# Substitutions in a nanobody designed against a Roseibium acylphosphatase

The starting design is a 118-residue nanobody set against an acylphosphatase from Roseibium, or possibly one domain of it. The structures and effects described here come from a computer model and remain untested predictions.

Target: MAEERAVHIMVMGRVQGVGYRKWLAKRASSLGLSGWARNLSDGAVEAVLSGPSATVKALLIAAREGPPNALVQEVKVIDEVPLVYGSFEVRETV

Starting nanobody: QVQLVESGGGLVRPGGSLRLSCAASGSISSFLYMGWYRQAPGKQRELVARIYLSGSTDYADSVKGRFTISRDNAKNAVYLQMNSLKPEDTAVYYCNAVALSPGGDDYWGQGTQVTVSS

Modelled complex:
């Protein structure tokens, strides 16, 4: 059985107004990951990614590129966090 | 439903100290992080400090070295020790908590006034 993990991340750079949050959610959903993504008022995209460790790692790698219009400076893994379940959701900007 | 209860605000002279406290109550199972924001009249609310699940912290540049955030996990409470206070620190300070599940919901206290004046 594949080990599961959940990570709390911040994505920094030119990542708002370029469709990053929705791009991340679409990829996470297609990979069967749980969690959420949202924009923060300071310009970052915040997310929790939860699921099989290899799948989370694959999305973290892809997240460094983002959609075509993004300029990603950093994908920072803040913490390992408890697993979350269910569909991947897009949350409102805070 | 989560309630955040703040205490410790007040009036203090420049160079003085205050300690803010915030306790979470209600049925939240865990927080992703807790922290403090502040808002001065006519200004945007700004991050002061956060403490994450792991215990790692973020601080605004303007408060580094003067303010310390800490947490009591048993009480689901955070504290902000504010030393070497300046008039520029005058603001309403808001406790904030972000729940892990149901994912990203913010909870805010009502705010507590901190006034630093000579």
């Amino acid at each position: 059985m594949a080990e599961e993990r959940a990570v709390h991340i911040m994505v920094m750079g030119r990542v708002q107004g370029v469709g990053y949050r929705k791009w991340l959610a679409k990829r996470a959903s297609s990979l069967g990951l749980s969690g959420w993504a949202r924009n923060l008022s300071d310009g970052a995209v915040e997310a929790v990614l939860s699921g099989p460790s290899a799948t989370v790692k694959a999305l973290l790698i892809a997240a460094r590129e983002g959609p075509p219009n993004a300029l990603v400076q950093e994908v920072k893994v803040i913490d390992e966090v408890p697993l979350v379940y269910g569909s991947f959701e897009v949350r409102e900007t805070v | 439903q989560v309630q955040l209860v703040e205490s410790g605000g007040g009036l203090v002279r420049p160079g003085g100290s205050l300690r803010l406290s915030c306790a979470a109550s209600g049925s939240i199972s865990s927080f992703l992080y807790m922290g403090w924001y502040r808002q001065a009249p006519g200004k945007q609310r700004e991050l002061v400090a956060r403490i994450y699940l792991s215990g790692s912290t973020d601080y605004a540049d303007s408060v580094k070295g003067r303010f310390t955030i800490s947490r009591d996990n048993a009480k689901n409470a955070v504290y902000l020790q504010m030393n070497s206070l300046k008039p520029e620190d005058t603001a309403v300070y808001y406790c904030n908590a972000v729940a892990l599940s149901p994912g990203g919901d913010d909870y805010w206290g009502q705010g507590t006034q901190v006034t630093v004046s000579s």

Residues are numbered sequentially along each chain, without an antibody numbering scheme.

The nanobody sits mainly on the target's strands and uses all three binding loops. In CDR1, L32 rests on target H8, W36 and V81, while Y33 lies against H8 and E46 and hydrogen-bonds to R38 and E46. In CDR2, Y52 meets target H8 and I78, L53 leans on V81, and both L53 and S54 hydrogen-bond to D79. In CDR3, L100 touches target P82, the G103 and G104 backbones bond to R91 and R38 respectively, and D106 forms a salt bridge with R38 beside V94.

Each design makes one substitution in the baseline, the best nanobody so far.

1. Does D106H sacrifice binding strength? No, predicted strength is preserved. The CDR3 aspartate's salt bridge with target R38 gives way to a histidine hydrogen bond, and contact with target V94 remains. A polar partner for the arginine seems sufficient even without a negative charge. With no gain, the baseline keeps D106.

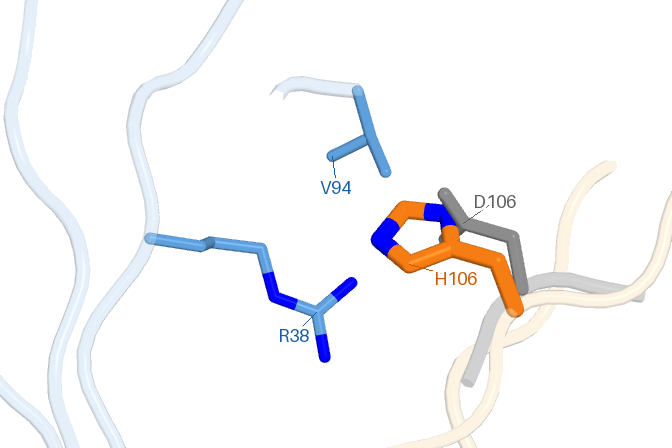
D106H beside target R38 and V94, with the old side chain in gray, the new one in orange and target residues in blue. In every panel, a dashed line is a polar contact in that particular model; the text goes by what most predictions agree on, which may be fewer bonds.

2. Is the Y33E version a better binder than the baseline? No, it is predicted to be far poorer. The CDR1 tyrosine lies against target H8 and E46 and hydrogen-bonds to R38 and E46. With glutamate, the model cannot place the nanobody reliably. Losing the ring and bringing a negative charge near target E46 probably both hurt.

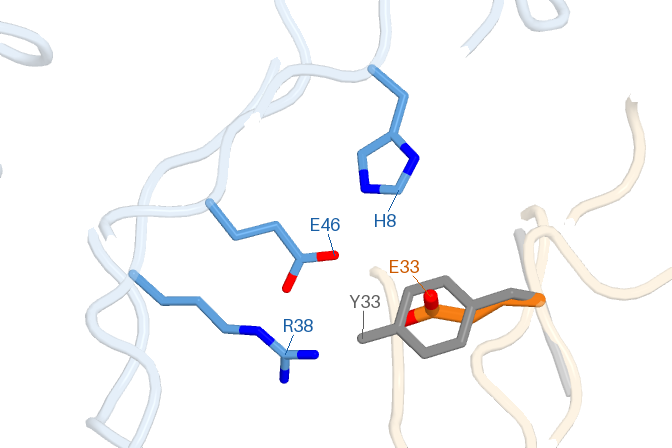
Y33E laid onto the earlier design's pose, with target H8, R38 and E46.

3. Does binding rise after L32F? No, predicted binding falls sharply. Leucine in CDR1 nestles among target H8, W36 and V81, whereas the phenylalanine design finds no dependable position. Both side chains are hydrophobic, so the likely trouble is the ring's greater size and rigid shape.

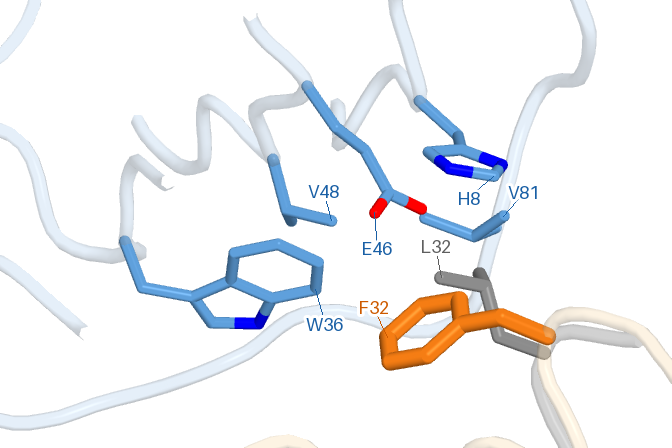
L32F among target H8, W36, E46, V48 and V81.

4. Does L32R cost binding strength? Yes, the predicted loss is large. Leucine's fit against target H8, W36 and V81 again gives way to an uncertain arrangement. Arginine is long and charged, which plausibly suits this compact, largely nonpolar site poorly.

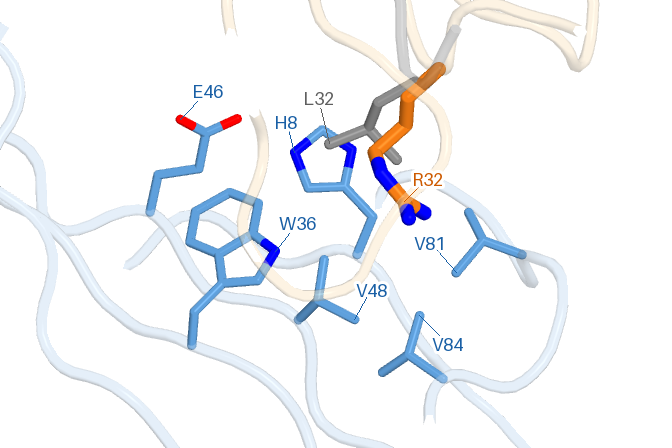
L32R laid onto the earlier design's pose, with target H8, W36, E46, V48, V81 and V84.

5. Does L53Y make a better binder? Yes, the model favors it. This CDR2 position keeps its backbone hydrogen bond to target D79 and its contact with V81, and the tyrosine also reaches P82. Aromatic rings often sit well against proline, which may outweigh the lost contact between binder D106 and target V94. Y53 joins the baseline.

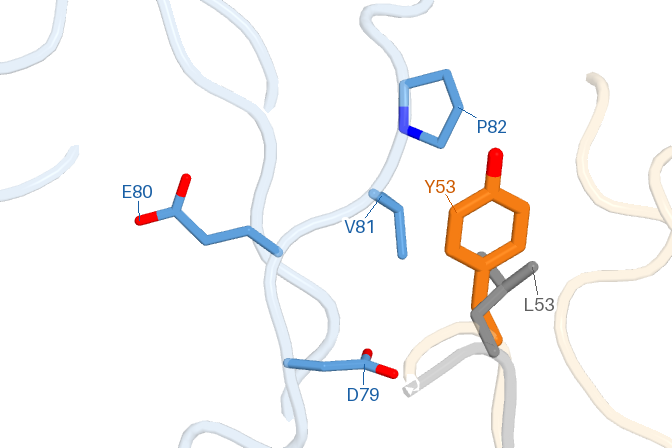
L53Y alongside target D79, E80, V81 and P82.

6. Does binding rise after V98D? No, it is predicted to drop steeply. The CDR3 valine only grazes target R38, and with aspartate the model settles on no trustworthy complex. Such slight contact does not explain the loss, though a charge here might disturb the base of the loop.

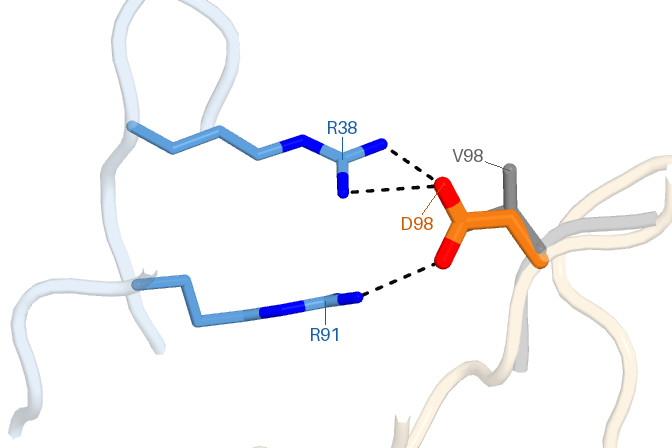
V98D near target R38 and R91.

7. Does P102A give up binding strength? No, computed strength holds. Proline and alanine both just brush target R91 from CDR3, suggesting that the interface depends little on the proline ring. The baseline keeps P102.

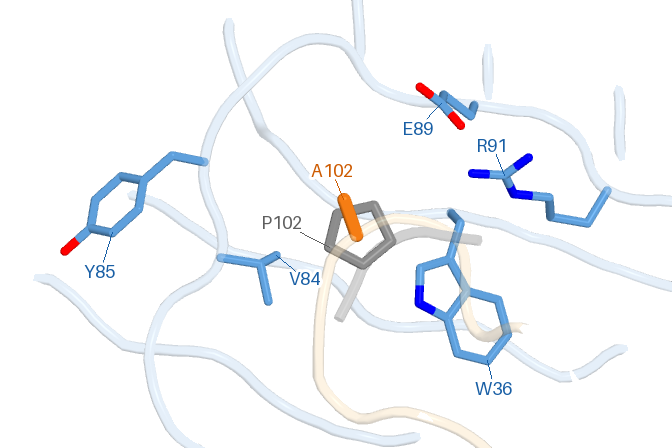
P102A with target W36, V84, Y85, E89 and R91.

8. Is the Y53I version a better binder than the baseline? No, it is predicted to be poorer. Isoleucine touches target D79 and P82 but loses the V81 contact and the backbone hydrogen bond to D79, both of which leucine and tyrosine make. Branching close to the backbone may be the problem. A new backbone bond from binder L100 to target W36 does not make up the difference.

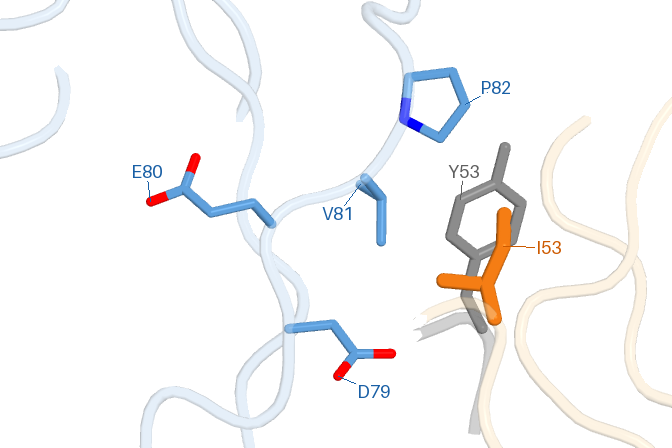
Y53I alongside target D79, E80, V81 and P82.

9. Does binding increase with Y52R? No, predicted binding falls. The CDR2 tyrosine rests on target H8 and I78. Arginine keeps I78 and reaches D79, without forming a salt bridge, but leaves H8. Binder L100 again gains its backbone bond to target W36, yet the ring's contact with H8 appears to matter more.

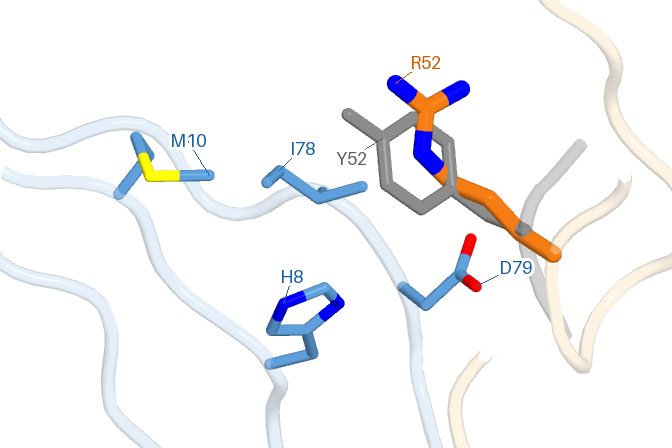
Y52R with target H8, M10, I78 and D79.

10. Does Y52D sacrifice binding strength? Yes, heavily, according to the model, which can no longer position the nanobody with confidence. Aspartate is probably too short and polar to cover target H8 and I78 as tyrosine does, and nearby target D79 may repel it.

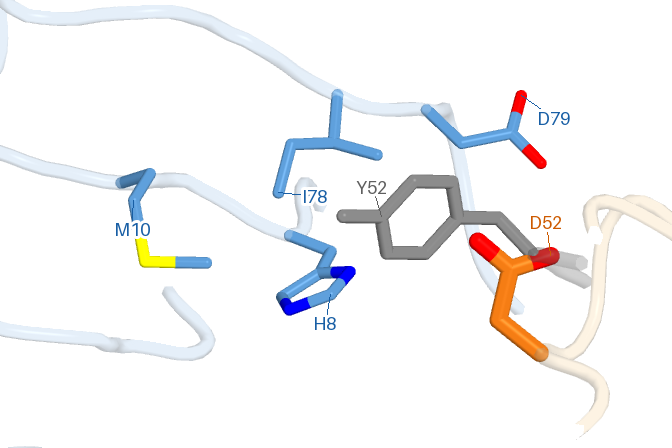
Y52D with target H8, M10, I78 and D79.

11. Is the P102Y design the better binder? No, the two are predicted to be on par. Proline's faint contact with target R91 becomes an equally faint one with E89. Since both a small and a large replacement are tolerated, this position seems peripheral. P102 stays.

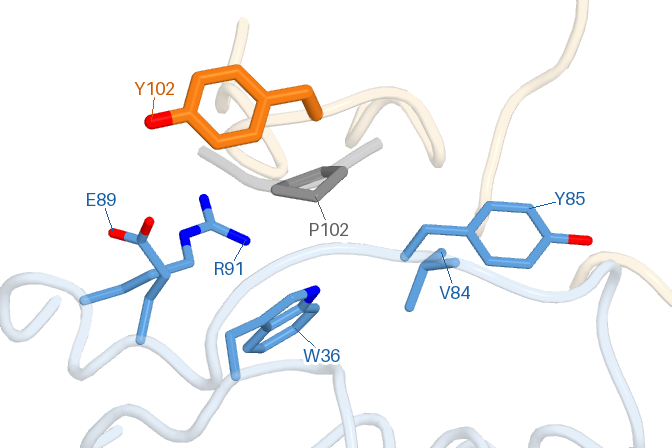
P102Y with target W36, V84, Y85, E89 and R91.

12. Does binding rise after D106G? No, it falls in the prediction. The salt bridge with target R38 disappears, and glycine hardly reaches the arginine. Unlike histidine, it has no side chain to offer a hydrogen bond instead, which likely explains the different outcomes.

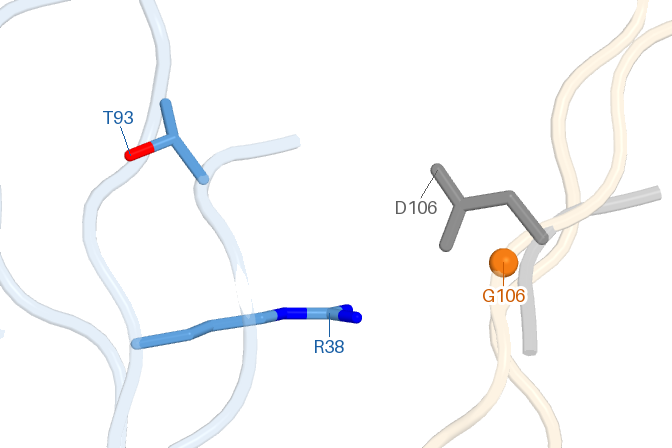
D106G near target R38 and T93.

13. Does D58T weaken binding? No, predicted strength is about the same. The CDR2 aspartate only skims target K76, and threonine makes no lasting contact with the target. That marginal pairing of charges apparently adds little. The baseline keeps D58.

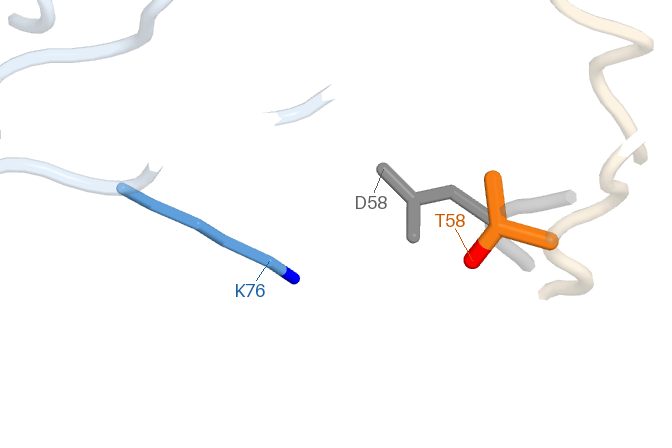
D58T near target K76.

14. Is the S30I version a better binder than the baseline? Yes, it is predicted to be better. Serine in CDR1 has no consistent target contact, and isoleucine only lightly meets target P82. Elsewhere, binder L100 gains contact with target V48 and a backbone hydrogen bond to W36. The benefit may therefore be indirect, through better seating of CDR3, although that bond also appears in two poorer designs. I30 is carried forward.

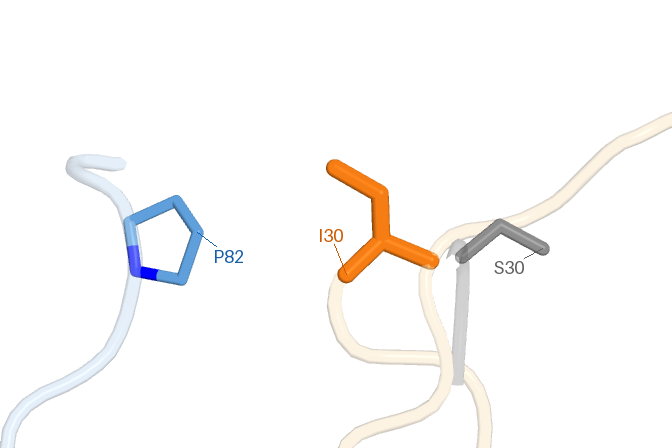
S30I near target P82.

15. Does binding rise after D106E? Yes, predicted binding rises. Glutamate keeps the salt bridge with target R38, while binder G104 loses its backbone hydrogen bond to that arginine. The longer side chain may allow a more comfortable pairing, but the contacts alone do not explain the gain. E106 enters the baseline.

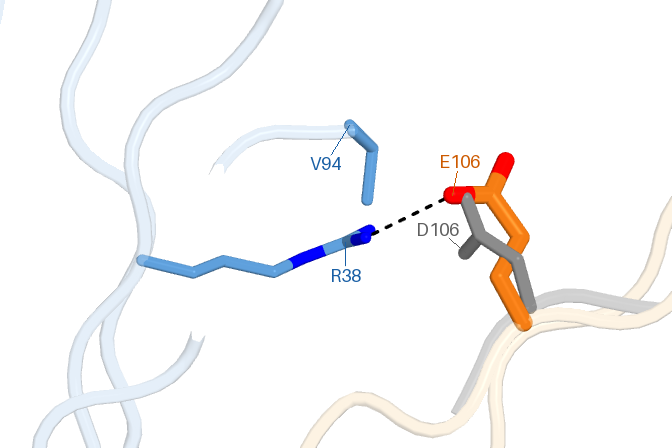
D106E beside target R38 and V94.

16. Does S101V sacrifice binding strength? No, modelled strength is preserved. Serine and valine both make only glancing contact with target V84 from CDR3, so the extra hydrophobic surface seems to go unused. S101 stays.

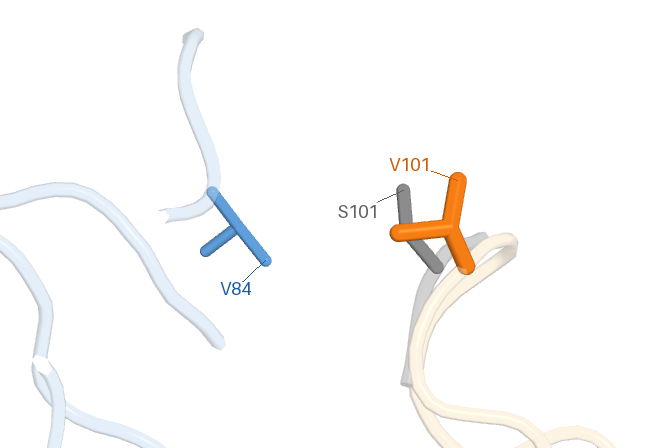
S101V near target V84.

17. Does E106Y make a better binder? No, a poorer one is predicted. Tyrosine lies against target R38 and V94 but gives up the salt bridge. Binder G104 regains its bond to R38, while Y33 loses its own, V98 loses contact with R38, and L100 loses its backbone bond to target W36. The ring seems to unsettle the network around the arginine.

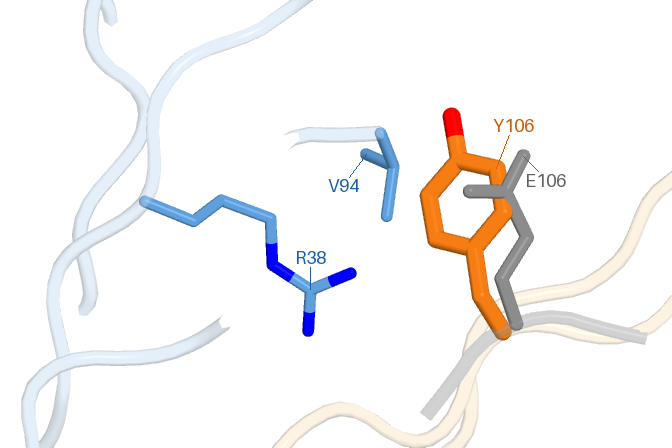
E106Y beside target R38 and V94.

18. Does binding increase with L32Y? No, predicted binding falls sharply. In this baseline, leucine contacts target H8, W36, V48 and V81, and tyrosine keeps all but H8. Binder L100 also loses its bond to W36 and its contacts with V48 and V81. Since L32 and L100 share this patch, the larger ring probably crowds out its neighbor.

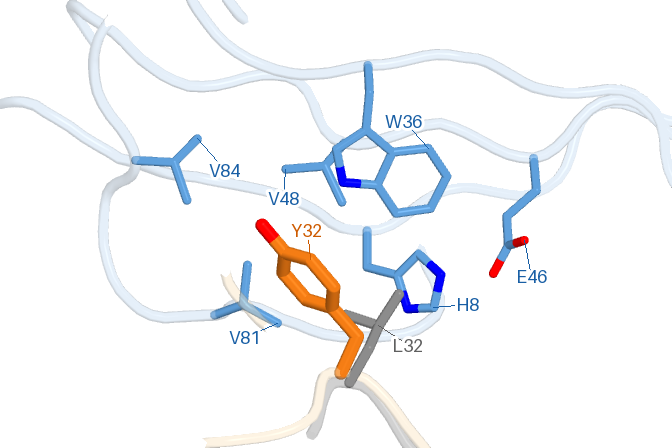
L32Y among target H8, W36, E46, V48, V81 and V84.

19. Does L100P cost binding strength? Yes, the predicted cost is large. The CDR3 leucine covers target V48, V81, P82 and V84, and proline loses all of these, keeping only the backbone hydrogen bond to W36. Binder V98 also slips off target R38. The hydrogen bond appears unable to compensate for the lost hydrophobic contact.

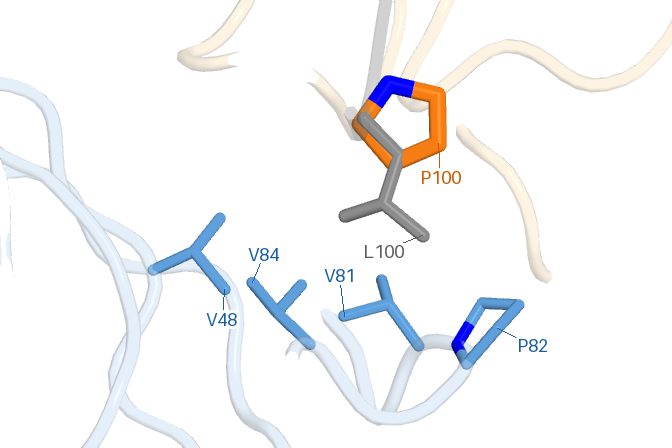
L100P with target V48, V81, P82 and V84.

The best design combines S30I, L53Y and D106E. It is predicted to bind far better than the starting nanobody, with a confidently modelled interface that also includes a salt bridge between binder D105 and target R91.

Final nanobody: QVQLVESGGGLVRPGGSLRLSCAASGSISIFLYMGWYRQAPGKQRELVARIYYSGSTDYADSVKGRFTISRDNAKNAVYLQMNSLKPEDTAVYYCNAVALSPGGDEYWGQGTQVTVSS

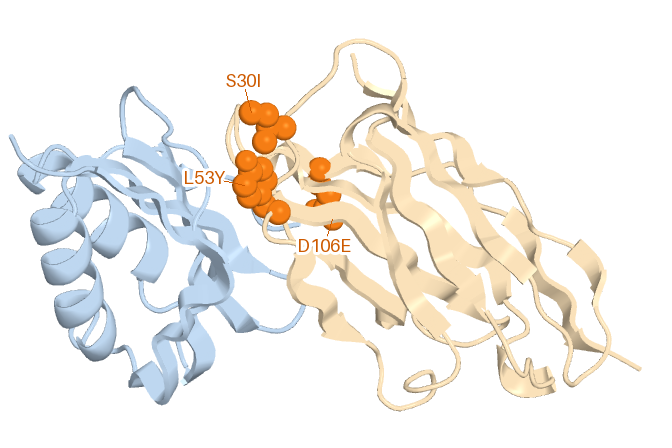
The final complex, with the target in pale blue, the nanobody in pale orange and the side chains that differ from the start as orange spheres.

For this target, the predictions favor leucines at binder positions 32 and 100, which share the largely hydrophobic patch around target W36, V48 and V81. They favor tyrosines at 33, against target H8, R38 and E46, at 52, against H8 and I78, and at 53, against V81 and P82, with the CDR2 backbone still bonded to target D79. Binder position 106 does best with a polar partner for target R38, preferably glutamate. Isoleucine at 30 helps, perhaps indirectly, while the substitutions tried at 58, 101 and 102 matter little.

The predictions argue against rings or arginine at binder position 32, the charged replacements tried at 33, 52 and 98, isoleucine in place of tyrosine at 53, proline at 100, and glycine or tyrosine at 106.